The target is the regulatory protein RecX from Thiotrichaceae, or possibly one domain of it. RecX proteins are known as regulators of the bacterial recombinase RecA. The site is a mostly helical surface, rich in arginine, that also presents glutamates, a tyrosine and a few very small residues.

Target sequence: MANGRECETVAVRLLAQREHSRQELAQKVRQRCECDTISLNALLDKLQSLGYLDDARYAAAFVRSSISRGRGPQRINYELREHGVDDATAAQALAEADVDWHDLACEQRIKKFGGEIPADYKERARQSRFLAGRGFYTDAIKAAFQ

The starting design is a helical minibinder of 82 residues: MREELEEIIARVAKRKGLPETAEGGRASVLYEVIDEVDDDEVFEGLLELLQRVERGEIDDLREVLERALEIADEVEERRKRE

Folding the sequences together gives this model.
């Protein structure tokens, strides 16, 4: 009943709007048209070979957007994994962004709380938890108070 | 407090386009909810919940969100006894 041409039209339309991970595109195509798993995987392989579907390109865009919103690498990694991007691809995208995570964490602390470094242990803990919630690792959080 | 968190959850769910059966996204939804929470005690509870989700202790988004609302209730109840 459903065929690869119908699913291909849907997939191409979605990709024309923005980047998708392979997993996200698969889910959306399944929701919009009937195609079996074999046909869907063949379509995704085809789109990938043609360069229309590229998890690395998706990951790079996701990393850039996340950095601009002040997110740390722990959060970015977890979210990429949830979107179906494999660990090696996510690691590459983070490395290629060439971000000083220590500086970014410091910028986020200053933006939220101001530039004064708190002497009070409870306030330092509160600010550290905020940075942890943004997805920064301990080393960057420590550096944010220097 | 519970109602404010429900509004945050609703906005996050709409923004992410989550279906009722959200595959993955448990921690990413919680991260976005945490972004909008201003109450320090609620925030701290949600961060602890996030750690449990990241450890795989809770793998159902509905359960995660229900626990988040319970945290808000617990904070409010504790304050009433003050």
């Amino acid at each position: 009943m459903a065929n690869g041409r119908e699913c291909e039209t849907v997939a191409v339309r979605l990709l024309a709007q923005r980047e998708h991970s392979r997993q996200e595109l698969a889910q959306k195509v399944r929701q919009r048209c009937e195609c079996d798993t074999i046909s869907l995987n063949a379509l995704l392989d085809k789109l990938q070979s043609l360069g229309y579907l590229d998890d690395a390109r998706y990951a790079a865009a996701f990393v850039r957007s996340s950095i601009s919103r002040g997110r740390g690498p722990q959060r970015i990694n977890y979210e990429l994994r949830e979107h179906g991007v494999d660990d090696a691809t996510a690691a590459q995208a983070l490395a290629e962004a060439d971000v000083d995570w220590h500086d970014l964490a410091c910028e986020q602390r200053i933006k939220k709380f101001g530039g004064e470094i708190p002497a009070d242990y409870k306030e330092r803990a509160r600010q550290s938890r905020f940075l942890a919630g943004r997805g920064f690792y301990t080393d960057a959080i420590k550096a944010a108070f220097q | 407090m519970r109602e404010e968190l429900e509004e945050i959850i609703a906005r996050v769910a709409k923004r992410k386009g989550l279906p009722e059966t959200a595959e993955g996204g448990r921690a990413s939804v919680l991260y976005e909810v945490i972004d909008e929470v201003d109450d320090d005690e609620v925030f701290e509870g949600l961060l602890e919940l996030l750690q449990r989700v990241e450890r795989g202790e809770i793998d159902d988004l509905r359960e995660v969100l229900e626990r988040a609302l319970e945290i808000a209730d617990e904070v409010e109840e504790r304050r009433k006894r003050e």

All structures and shifts in binding described here come from a computer's assessment of predicted interfaces, not from measurements.

At the start, the binder's second helix runs past target E82, E79, Y78 and R75, while its third meets target R126, R129, F130 and A132 and reaches Q74. Each new design is made from, and compared with, the best one so far, called the working design.

## Design 1

The changes are S28→Q, Y31→Q, E44→N and L47→T. In the second helix, S28 touches target E79 and E82, and Y31 lies against target R75 and G133. In the third, E44 forms a salt bridge with target R129, and L47 rests on target R129 and A132.

This design is expected to be a weaker binder and is set aside. It cannot be placed reliably on the target. Replacing a ring and a leucine with polar groups probably costs packing, though no single change can be blamed.

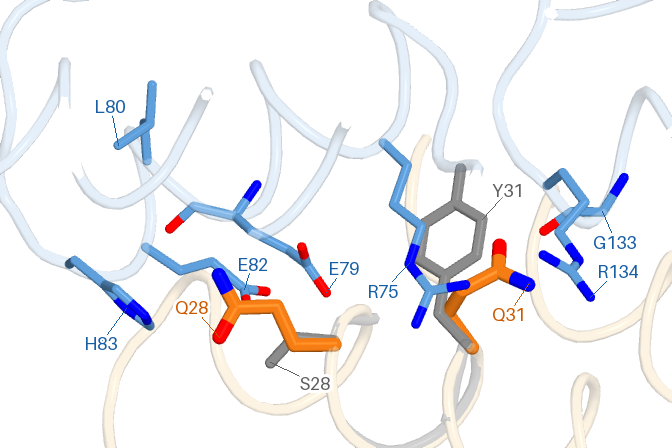
Y31→Q and S28→Q are overlaid on the earlier pose, with old side chains in gray, new ones in orange, and target residues including R75, E79, E82 and G133 in blue. The close-ups each come from a single predicted structure, whose polar contacts are dashed; the discussion ignores those that don't recur across predictions.

## Design 2

E54→M replaces a third-helix glutamate that hydrogen-bonds to target Q74 and leans on target Y78.

The change is predicted to boost binding greatly, and it enters the working design. M54 packs against both residues and adds a backbone hydrogen bond with target Y78. A flexible, nonpolar side chain likely suits this aromatic neighbor better than a carboxylate, which is costly to withdraw from water.

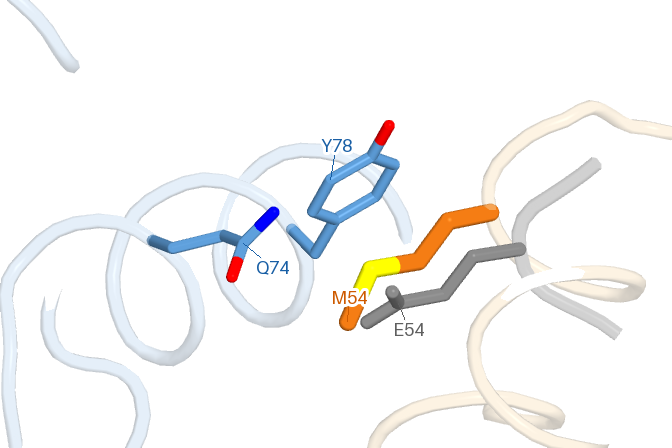
E54→M is shown beside target Q74 and Y78.

## Design 3

This design combines G25→I, Y31→E, D40→E and M54→Y. G25 grazes target E82, Y31 covers target R75, G133 and G135, D40 meets target R126, and M54 sits on target Q74 and Y78.

The calculation strongly disfavors the set, which is dropped. No dependable pose emerges. Losing the ring at 31 or crowding position 54 could each be responsible.

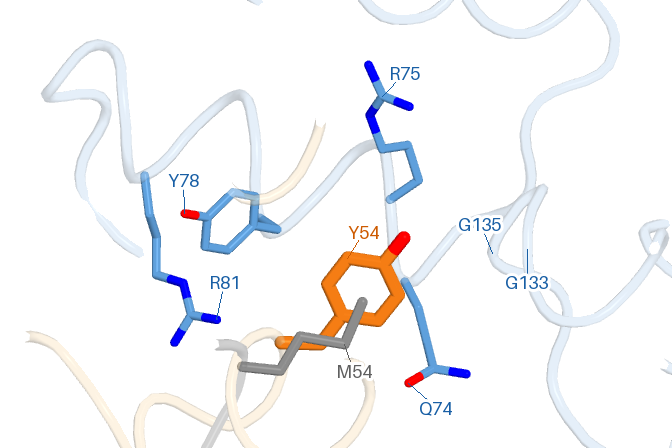
M54→Y appears with target Q74, R75, Y78 and R81.

## Design 4

E20→P alters a loop residue that touches target Q31, while E41→D and R67→K alter helical residues with no lasting target contact.

Predicted binding is about the same, so the working design stays. None of the new side chains holds a contact. The backbone of binder G17 gains a hydrogen bond to target Q31 as M54 loses its bond to target Y78, perhaps an even trade.

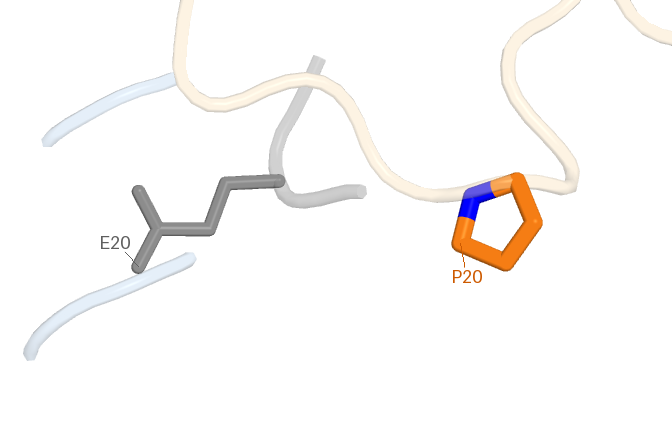
E20→P is shown with the old binder overlaid on the new pose and no target residue near enough to draw.

## Design 5

L5→V shortens a first-helix side chain that has no regular partner on the target.

The calculation finds essentially no difference, and the change is not kept. Valine also stays clear of the target, which probably explains the tolerance.

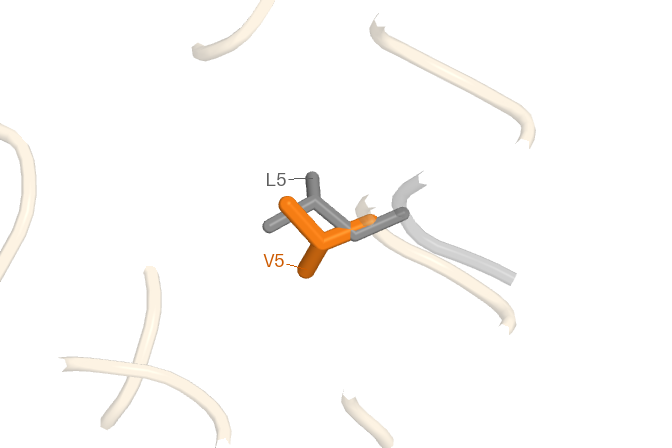
L5→V is shown with no target residue in range.

## Design 6

Y31→E is made alone, replacing the ring that lies across target R75, G133 and G135.

It is predicted to diminish binding sharply, so Y31 stays. The variant has no trustworthy pose. An acid near an arginine may look attractive, but glycines leave the target's backbone exposed, and a flat ring can probably cover that surface as glutamate cannot.

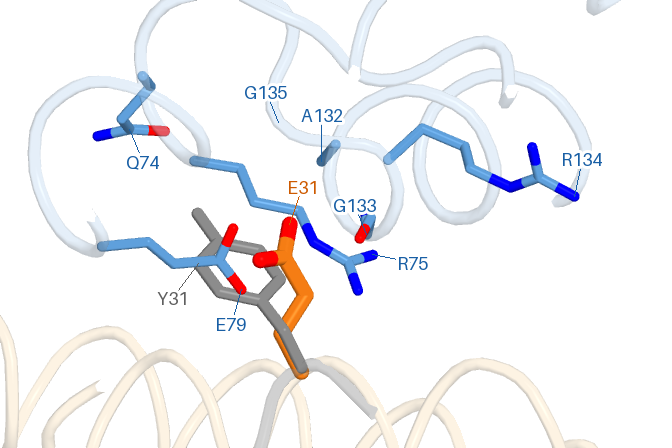
Y31→E is overlaid on the earlier pose near target R75, E79, G133 and G135.

## Design 7

Here the changes are T21→D, Y31→K and M54→Y. Loop residue T21 brushes target Q27, Y31 occupies the patch around target R75 and G133, and M54 contacts target Q74 and Y78.

The result is expected to be a much weaker binder and is discarded. Its placement is uncertain. Lysine would remove the ring and put positive charge beside target R75, although the other changes may contribute.

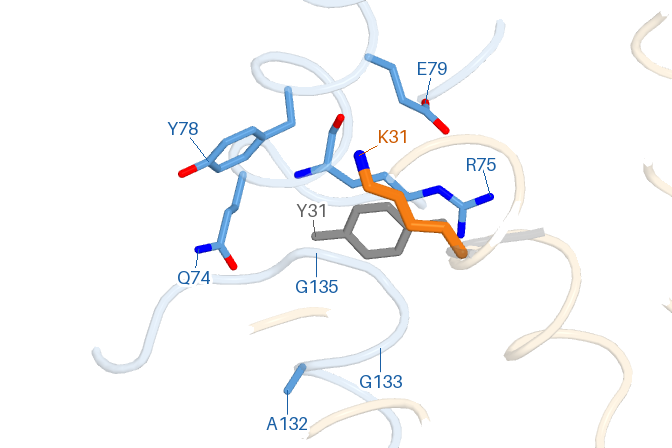
Y31→K is set on the earlier pose among target R75, Y78, G133 and G135.

## Design 8

L5→V, away from the interface, now joins G25→Y, R26→A and I34→L in the second helix. G25 lightly touches target E82, the backbone of R26 hydrogen-bonds to that glutamate, and I34 skims target G133.

The calculation favors this combination, and all four changes are carried forward. Y25 hydrogen-bonds to target Q23 and Q27 and packs against target Q27, E82 and H83. A26 keeps the backbone bond, and L34 remains marginal. The tyrosine's added reach is a plausible source of the gain, but it is not tested alone.

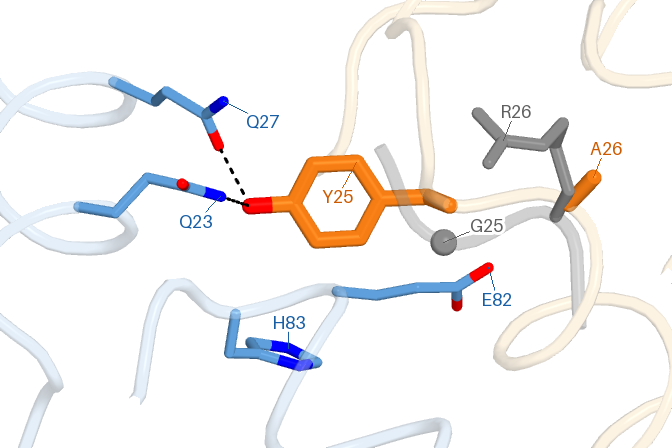
G25→Y and R26→A are shown with target Q23, Q27, E82 and H83.

## Design 9

The changes are A22→D, Y25→G, A27→E and L47→E. A22 has no stable contact, Y25 reaches target Q23, Q27, E82 and H83, the backbone of A27 bonds to target E82, and L47 rests on target R129 and A132.

Together they are predicted to diminish binding severely, and none is retained. With no convincing pose, reasons are tentative: the new acids may repel target E82, while the packing of Y25 and L47 is probably lost.

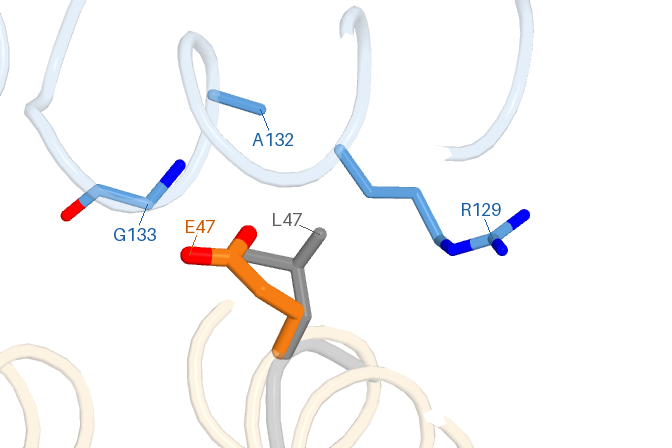
L47→E is overlaid on the earlier pose beside target R129, A132 and G133.

## Design 10

This design makes A13→L, E44→A and, at the binder's own C terminus, E82→Q. Of the old residues, only E44 steadily touches the target, at R129.

It is expected to be a stronger binder and becomes the working design. A44 still meets target R129, and L13 and Q82 stay off the interface. Elsewhere, K16 gains a salt bridge to target E82, E23 settles against target R81, and A27 against target Y78, while Y25 lets go of target Q23 and Q27. A small reseating of the binder may explain the gain, but which change causes it is unclear.

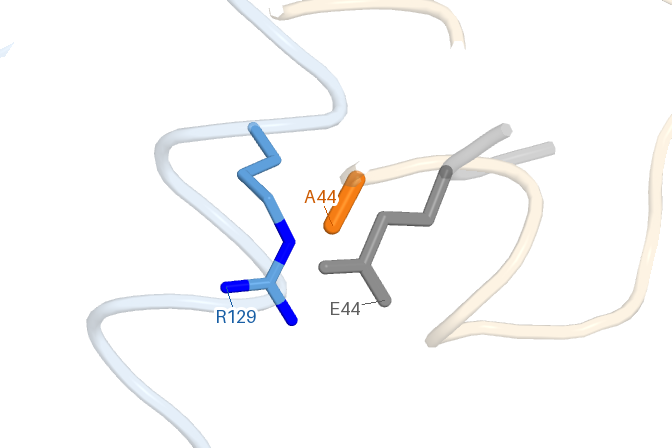
E44→A is shown next to target R129.

## Design 11

T21→Q, Y31→W and M54→Q come together. T21 now has no persistent contact, Y31 lies on target R75, G133 and G135, and M54 on target Q74 and Y78.

The calculation heavily disfavors them, and the working design stands. W31 touches target Q74, R75, Y78 and G133 and hydrogen-bonds to the G133 backbone, but misses G135. Q54 keeps target Y78 and loses Q74, while Q21 remains free. Tryptophan may fit the patch less well despite its reach, or glutamine may forfeit methionine's nonpolar packing.

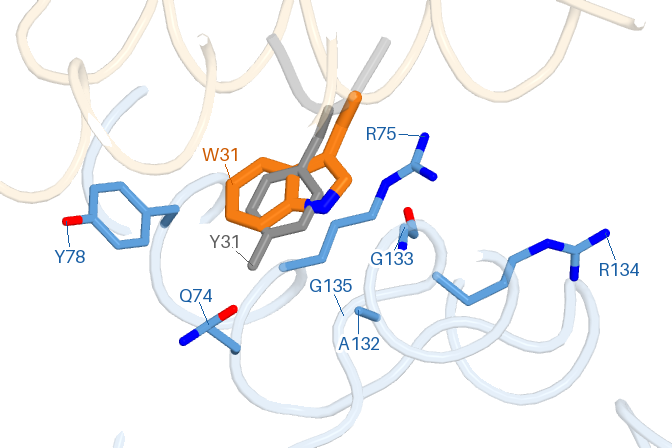
Y31→W is shown among target Q74, R75, Y78, G133 and G135.

## Design 12

The changes are E23→Y, D40→E and A44→D. Loop residue E23 lies against target R81 and shares a backbone-to-backbone hydrogen bond with target E82. D40 and A44 touch target R126 and R129, respectively.

A far weaker binder is expected, so the set is dropped. Y23 hydrogen-bonds to target R81, and both E40 and D44 form salt bridges with target R129, gains that do not explain the outcome. The lost backbone bond at 23, or aspartate's poor fit in a helix, may outweigh them.

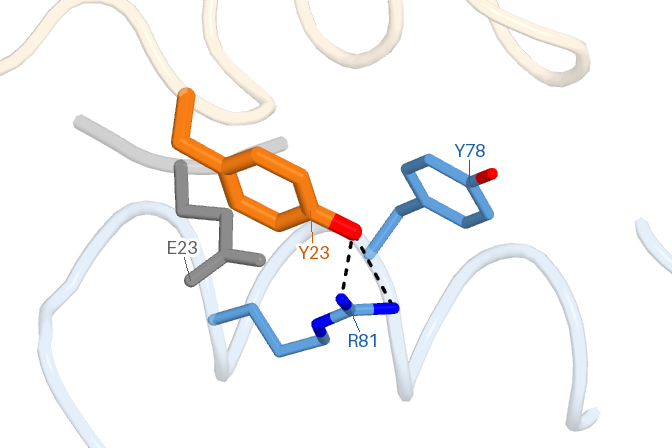
E23→Y appears with target Y78 and R81.

## Design 13

This design carries E20→Y, G24→N, Y31→H and F43→V. In the loop, E20 grazes target Q27, and G24 target Y78, R81 and E82. Y31 covers target R75, G133 and G135, while F43 presses on target R129 and F130.

These changes are predicted to diminish binding greatly and are not adopted. No clear pose is found. Shrinking both aromatic side chains plausibly loosens the two contacting helices at once.

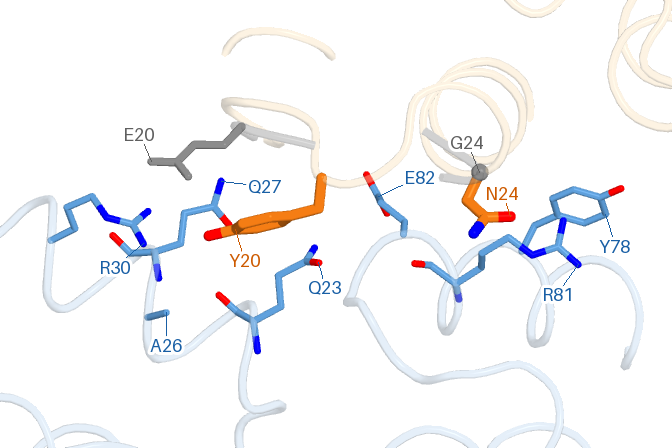
E20→Y and G24→N are overlaid on the earlier pose near target Q27, Y78, R81 and E82.

## Design 14

Next come P19→T, E23→K, L34→S and D40→W. P19 and L34 only skim target Q27 and G133, respectively. E23 engages target R81 and E82, and D40 meets target R126.

The design is strongly disfavored by the calculation and is left behind. Its position on the target is unresolved. Removing acids beside target arginines may spoil the charge match, especially with lysine facing R81.

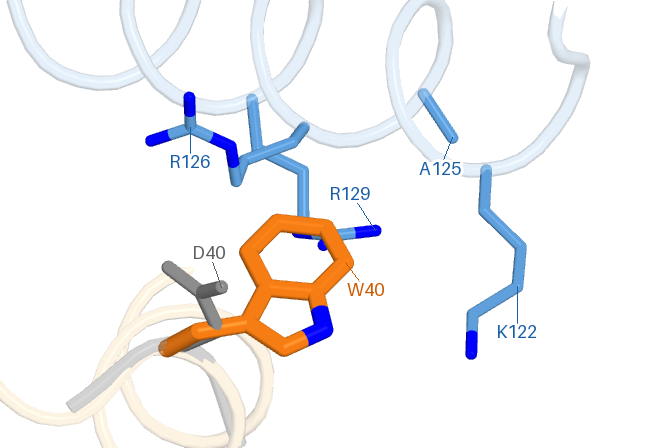
D40→W is placed on the earlier pose beside target K122, A125, R126 and R129.

## Design 15

L18→Q, E20→N and A22→V alter the loop, and Y31→T the second helix. L18 and E20 brush target Q27, A22 brushes target E82, and Y31 spans target R75, G133 and G135.

This is expected to be a much weaker binder, and nothing carries forward. No reliable pose is available. Threonine is probably too short to cover the tyrosine's patch, though the loop changes may also matter.

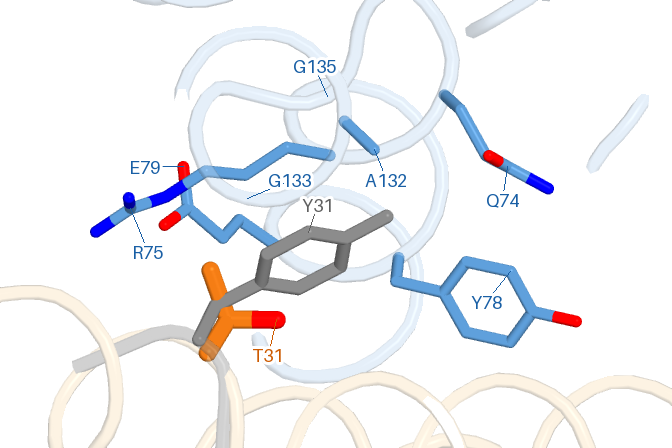
Y31→T is overlaid on the earlier pose with target R75, Y78, G133 and G135.

## Design 16

The changes are L18→D, Y25→N and F43→W. L18 just reaches target Q27, Y25 leans on target E82, and F43 on target R129 and F130.

The calculation disfavors the trio by a wide margin, so it is dropped. D18 grazes target Q31, N25 still meets target E82, and W43 adds target G133 to its neighbors. However, K16 loses target E82, E23 its packing on target R81, and Y31 its contact with target G135. The larger ring or the altered loop may be shifting the binder out of position.

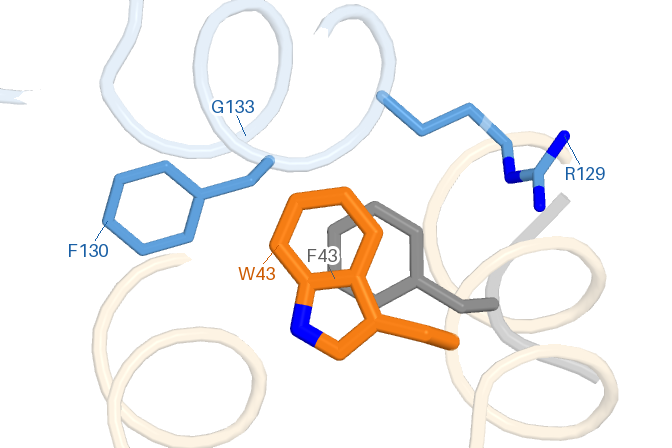
F43→W is shown against target R129, F130 and G133.

## Design 17

This design joins E20→F, D35→N and L47→P. E20 lightly contacts target Q27, D35 forms salt bridges with target R71 and R75, and L47 sits on target R129 and A132.

The combination is predicted to diminish binding steeply and is discarded. It yields no credible pose. Asparagine lacks the charge for those salt bridges and proline tends to break helices, so either could account for the loss.

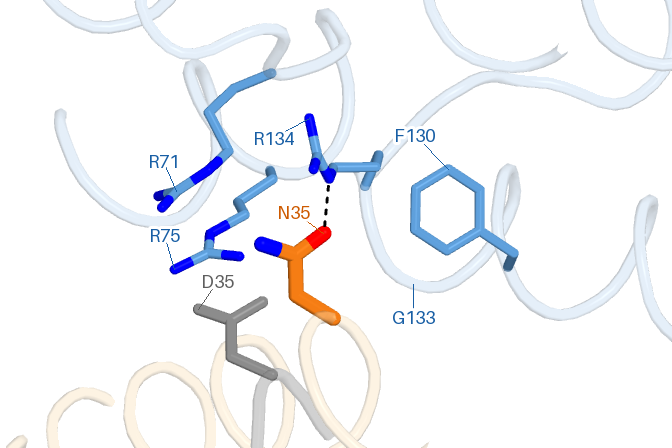
D35→N is set on the earlier pose near target R71, R75 and R134.

## Design 18

The changes are L18→I, E23→Q, F43→S and L47→F. L18 skims target Q27, and E23 engages target R81 and E82. F43 and L47 both rest on target R129, with F43 also touching target F130 and L47 target A132.

A considerably weaker binder is expected, leaving the working design in place. S43 has no stable contact, F47 keeps only target A132, Q23 keeps only target R81, and I18 brushes target Q31. D35 gains a salt bridge to target R134, while Y31 loses target G135. Lost nonpolar packing along target R129 is a likely contributor.

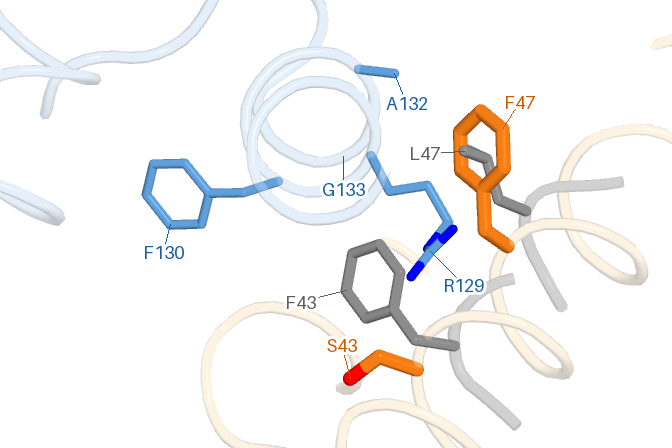
L47→F and F43→S appear with target R129, F130, A132 and G133.

## Design 19

D35→Q alone replaces the second-helix acid that pairs with target R71 and R75.

The calculation strongly disfavors it, and D35 stays. Q35 makes only glancing contact with target R75 and R134. Because the change is isolated, it suggests that this arginine cluster needs a negative charge and that a neutral amide is a poor substitute.

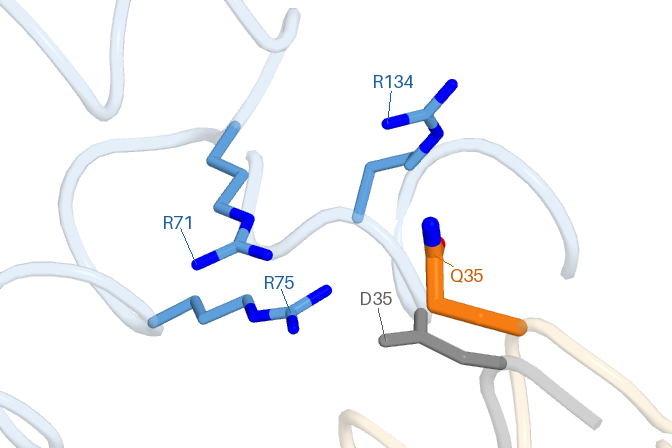
D35→Q is shown with target R71, R75 and R134.

## The overall best and what the target favors

Design 10 is the best overall, and it is predicted to bind far more strongly than the start: MREEVEEIIARVLKRKGLPETAEGYAASVLYEVLDEVDDDEVFAGLLELLQRVMRGEIDDLREVLERALEIADEVEERRKRQ

It carries L5→V, A13→L, G25→Y, R26→A, I34→L, E44→A, E54→M and E82→Q.

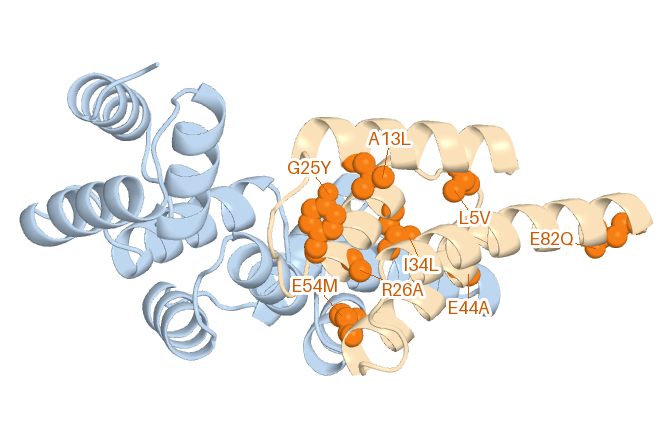
The whole final complex is shown with the target in pale blue, the binder in pale orange, and side chains that differ from the start as orange spheres.

The predictions favor three binder features most clearly, each supported by an isolated change. Position 31 suits tyrosine, lying across target R75, G133 and G135; every design replacing it fares worse, even with another ring. Position 35 suits aspartate, paired with target R71 and R75. Position 54 suits nonpolar methionine far better than glutamate against target Q74 and Y78.

With less certainty, since the changes come in groups, the predictions favor hydrophobic F43 and L47 over target R129, F130 and A132, a small A44 beside them, and D40 near target R126. Around target Y78, R81 and E82, the favored arrangement uses a basic K16, an acidic E23, an aromatic Y25, and small A27 and S28.

They argue against neutralizing D35, putting charged or small polar side chains at the main packing positions, and placing proline within a contacting helix. Larger rings and extra salt bridges do not ensure better predicted binding: this target's arginines appear to serve as packing surfaces as much as charged partners.